Biochemist: The target is a tetratricopeptide repeat protein from Nostocales.

Target sequence: MKCPVCGAVYRPPKGSIESPLFSTASSSPSCRRCKADLSDLVRLHDQAIWYHKQAVHLLAQRLYPEAAAHNDRALALYYGNADFHALAGKLSALQGEFREASSSWQQALKFDPQNAIACHCLQAMELMAKNYDT

Starting nanobody: QVQLQESGGGLVQAGGSLRLSCTTSGFTFSIYYMSWFRQAPGEEREFVGRIKAATGFTRYADSVKGRFTISRDNAKNTFYLQMNSLKTEDTAVYYCAAGLTSKYYDYWGQGTQVTVSS

Structural biologist: All the structures and effects here are computed, not measured by experiment.

Biochemist: Numbering sequentially along each chain, does S102I in the binder's CDR3 favour binding or disfavour it?

Structural biologist: Disfavours it, by prediction. Neither the starting design nor this variant docks convincingly, so no contacts can explain why. The start remains the baseline.

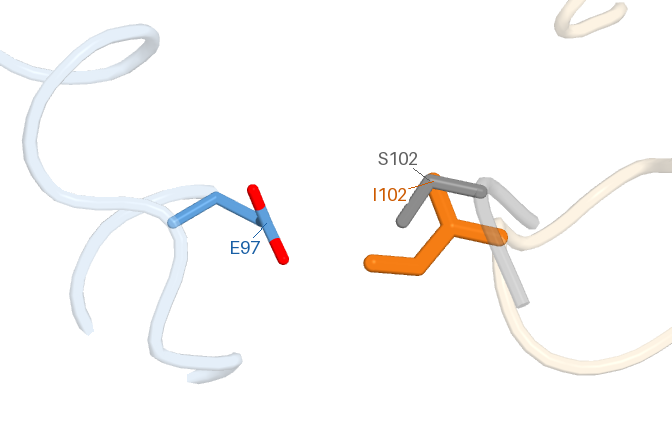
S102I near target E97, with the old side chain gray, the new one orange and target residues blue. The close-ups each come from a single predicted structure, whose polar contacts are dashed; the text counts only contacts that most of the models share.

Biochemist: Does the A54Y variant, in CDR2, bind more tightly than the baseline?

Structural biologist: No; predicted binding is weaker. Trading a methyl group for an aromatic ring leaves the binder's placement unresolved.

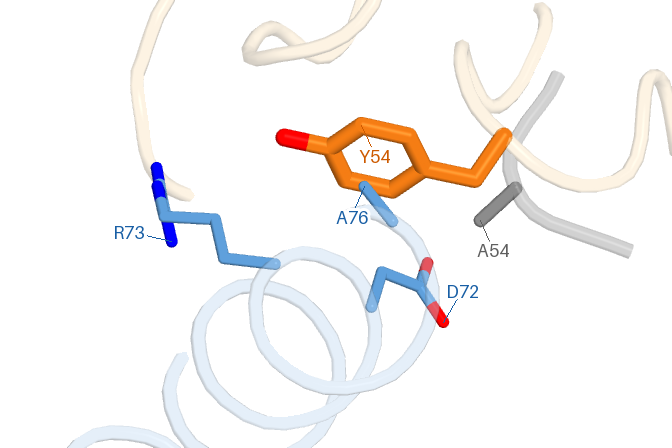
A54Y with target D72, R73 and A76.

Biochemist: Is binding diminished by S102D?

Structural biologist: Yes, it is modelled as diminished. An acid, like the hydrophobic isoleucine before it, yields no dependable complex to interpret.

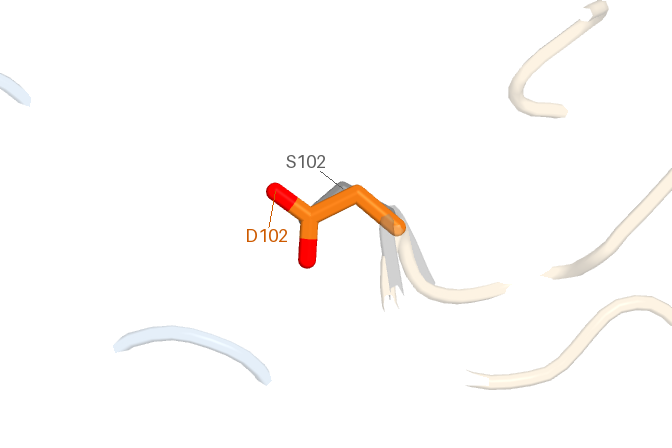
S102D, with the old binder overlaid on the new pose and no target residue close enough to draw.

Biochemist: Does T101D, next door in CDR3, favour binding or disfavour it?

Structural biologist: Disfavours it, in the calculation. A neutral side chain becomes negative, but the docking is too uncertain to blame any particular interaction.

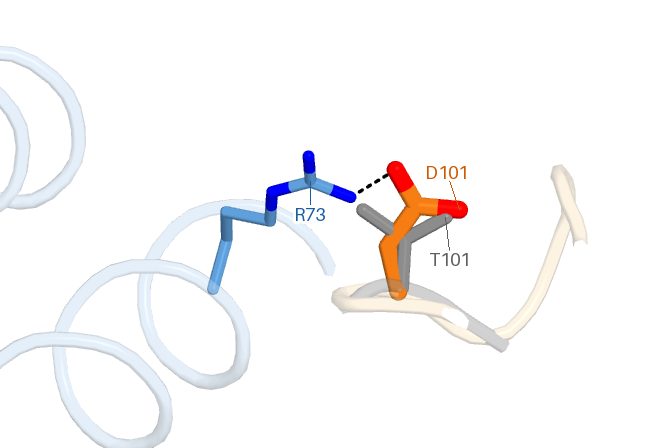
T101D near target R73, with the old binder overlaid on the new pose.

Biochemist: Does T55Y in CDR2 make binding tighter?

Structural biologist: No, it is expected to be weaker. Neither threonine nor the larger tyrosine has identifiable partners, and the baseline stays put.

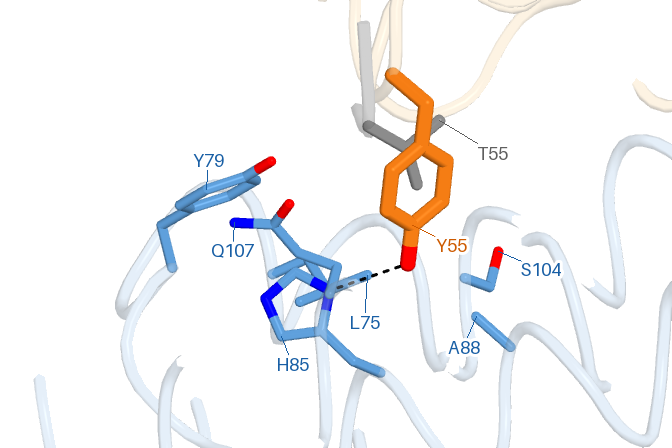
T55Y among target L75, Y79, H85, A88, S104 and Q107.

Biochemist: Is binding diminished in the A54V variant?

Structural biologist: No; predicted binding is enhanced, and this swap enters the baseline. The previously unsettled binder now takes a definite position, with V54 against the target's helical residues D72, L75 and A76. Valine's two extra methyl groups probably fill space that alanine cannot, without tyrosine's bulk.

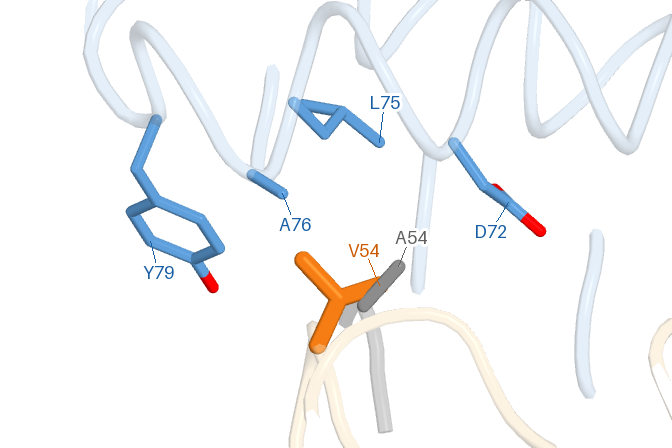
A54V with target D72, L75, A76 and Y79.

Biochemist: Does adding T55I favour binding or disfavour it?

Structural biologist: Strongly disfavours it, in the model. T55 only grazes target Y79, yet with isoleucine the binder loses its defined placement. So light a contact hardly explains that. Since tyrosine also fares poorly, this position may prefer something small and polar. Threonine stays.

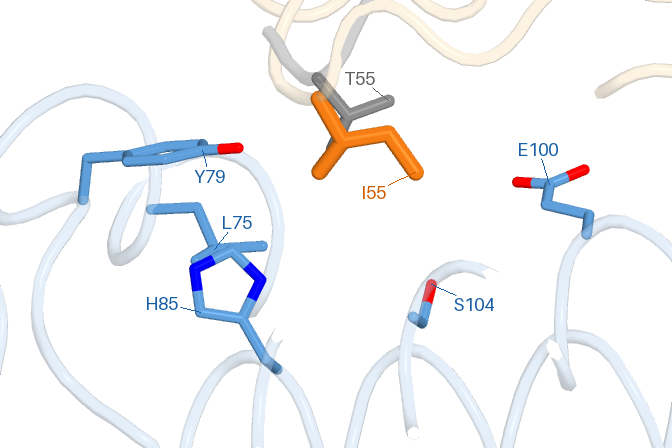
T55I among target L75, Y79, H85, E100 and S104.

Biochemist: Does the K52R variant, also in CDR2, bind more tightly than the baseline?

Structural biologist: Yes, it is predicted to, and the swap is kept. Lysine and arginine both form salt bridges to target D72 and E100, but arginine's broad guanidinium group may span the two acids better. Elsewhere, binder Y33 loses its hydrogen bond and packing with E100, while binder R59 no longer sits close to target R99. Relief of that repulsion could contribute too.

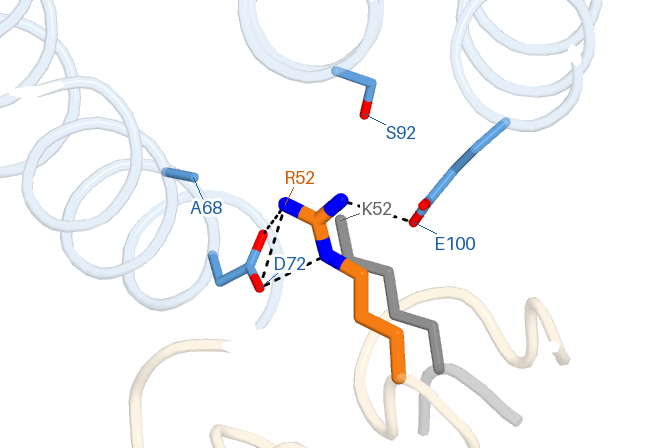
K52R with target A68, D72, S92 and E100.

Biochemist: Is binding diminished by R52Y?

Structural biologist: Yes, computed binding is greatly diminished. Both salt bridges go, and no reliable docking remains. The two acids apparently need a positive partner, which lysine or arginine supplies and tyrosine cannot. The baseline keeps R52.

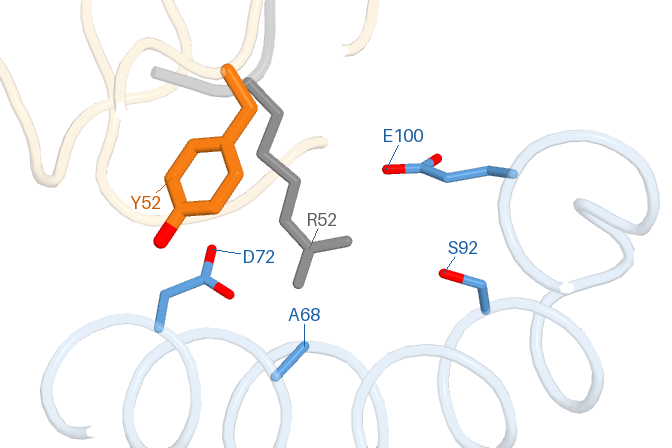
R52Y overlaid on the earlier design's pose, beside target A68, D72, S92 and E100.

Biochemist: Does V54Y favour binding or disfavour it?

Structural biologist: Heavily disfavours it, by prediction. Valine's fit against target D72, L75 and A76 gives way to an uncertain complex. Tyrosine has now lost to both alanine and valine here, suggesting that its ring is too large for this patch. Valine stays.

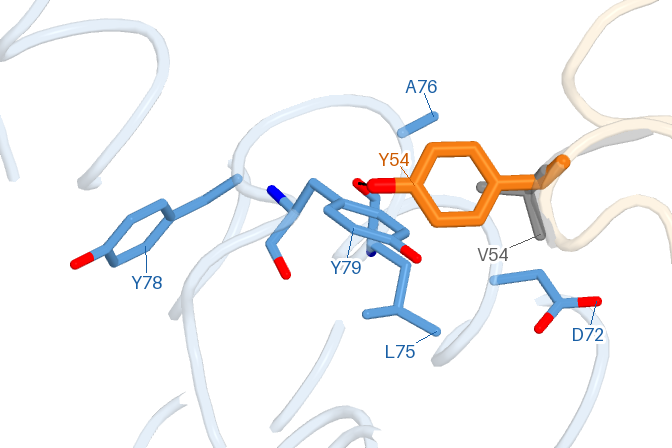
V54Y with target D72, L75, A76, Y78 and Y79.

Biochemist: Does the Y33V variant, in CDR1, bind more tightly?

Structural biologist: No; modelled binding is much weaker, so Y33 remains. In the baseline it just brushes target D72, and valine makes no consistent contact. That small difference does not account for the drop; perhaps the ring supports the neighbouring binding loops.

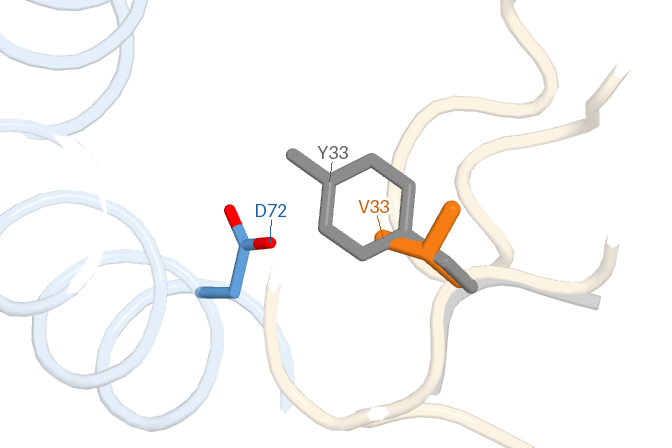
Y33V near target D72.

Biochemist: Is binding diminished by T101D on the present baseline?

Structural biologist: Yes, sharply, according to the prediction. T101 rests against target P65, whereas aspartate finds no lasting partner. A carboxylate is costly to strip of water and probably suits proline's nonpolar ring poorly. The swap is again dropped.

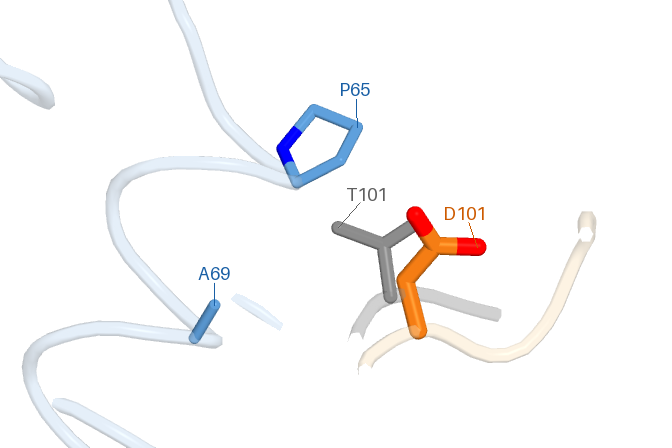
T101D with target P65 and A69.

Biochemist: Does S102R favour binding or disfavour it?

Structural biologist: Favours it, in the model, and this step sets a new baseline. Serine scarcely reaches target Q95. Arginine hydrogen-bonds to target S92 and Q95, lies against E97 and forms a salt bridge with E100. Length and positive charge plausibly suit this acidic patch, and neither isoleucine nor aspartate offers that combination, though both were tried on the starting design.

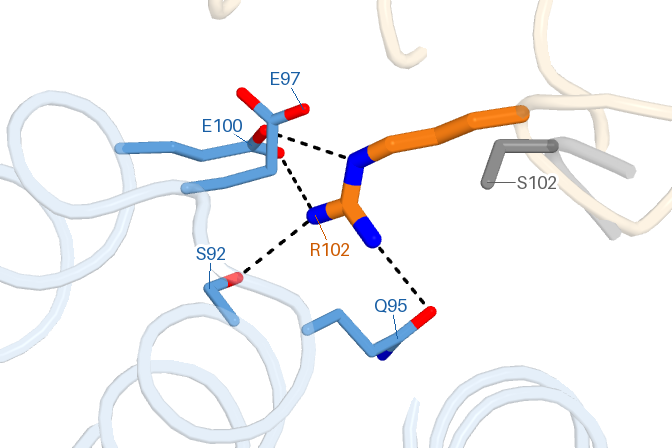
S102R with target S92, Q95, E97 and E100.

Biochemist: Does the F29D variant, in CDR1, bind more tightly than that baseline?

Structural biologist: Yes, tighter binding is predicted, and the swap carries forward. F29 has no persistent target contact, and D29 only skims target R73. The larger changes lie elsewhere: binder Y32 settles onto target A68, A69 and D72, binder I31 loses its packing with R73, and binder R102 gives up its earlier hydrogen bonds to S92 and Q95. The benefit may come from reseating CDR1, perhaps helped by attraction between D29 and R73.

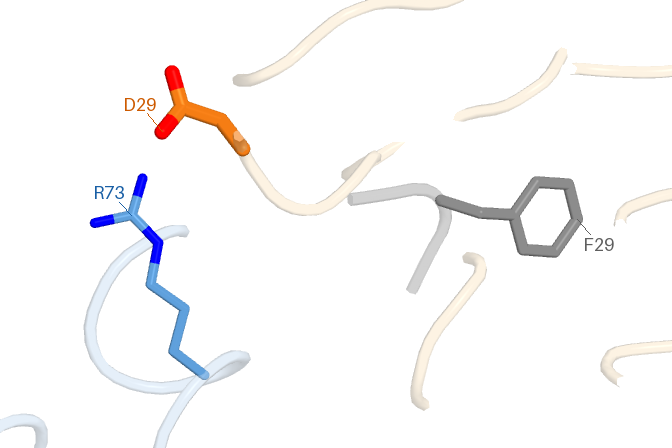
F29D near target R73, with the old binder overlaid on the new pose.

Biochemist: Is binding diminished by the reversal R102S?

Structural biologist: No, it is computed to be essentially undiminished. In this baseline R102 lies against target Q95 and E97, with a hydrogen bond to the Q95 backbone and a salt bridge to E97. Serine manages about as well by hydrogen-bonding to Q95. Arginine's earlier advantage therefore seems to depend on its surroundings, which shift with F29D. With no clear gain, R102 stays.

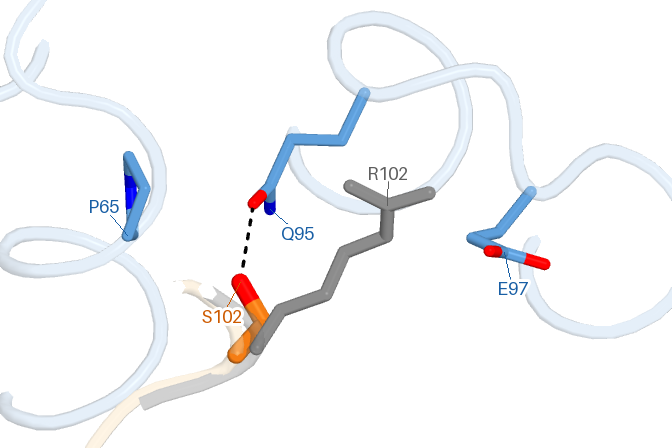
R102S with target P65, Q95 and E97.

Biochemist: Which design is best overall?

Structural biologist: The one carrying F29D+K52R+A54V+S102R. It is predicted to bind far better than the start, with a well-defined interface.

Its sequence: QVQLQESGGGLVQAGGSLRLSCTTSGFTDSIYYMSWFRQAPGEEREFVGRIRAVTGFTRYADSVKGRFTISRDNAKNTFYLQMNSLKTEDTAVYYCAAGLTRKYYDYWGQGTQVTVSS

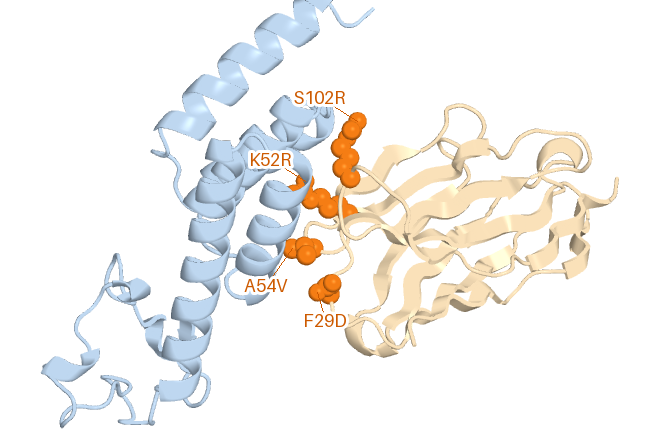
The whole final complex, with the target pale blue, the binder pale orange and the side chains changed by F29D+K52R+A54V+S102R as orange spheres.

Biochemist: What does this target want from a binder?

Structural biologist: The predictions favour positive charge facing its acids, flanked by close-fitting packing. Binder R52 bridges target D72 and E100 and hydrogen-bonds to S92, while binder R50 pairs with E97 and E100. Position 102 accepts arginine or serine in the final setting.

For packing, they favour a compact hydrophobic valine at 54, against target D72, L75 and A76, and threonine at 101, which joins binder K103 against target P65. Aromatics extend the interface: binder Y32 covers A68, A69 and D72 once aspartate occupies 29, Y33 again engages E100 in the final model, and F57 lies on R99, E100 and S103. The roles of Y32, R50, F57 and K103 rest on contacts alone, since none is swapped. Binder framework residue K65 remains near target R99, a possible repulsion that is also untested.

The predictions argue against tyrosine at 52 or 54, isoleucine or tyrosine at 55, aspartate at 101, and shrinking Y33 to valine.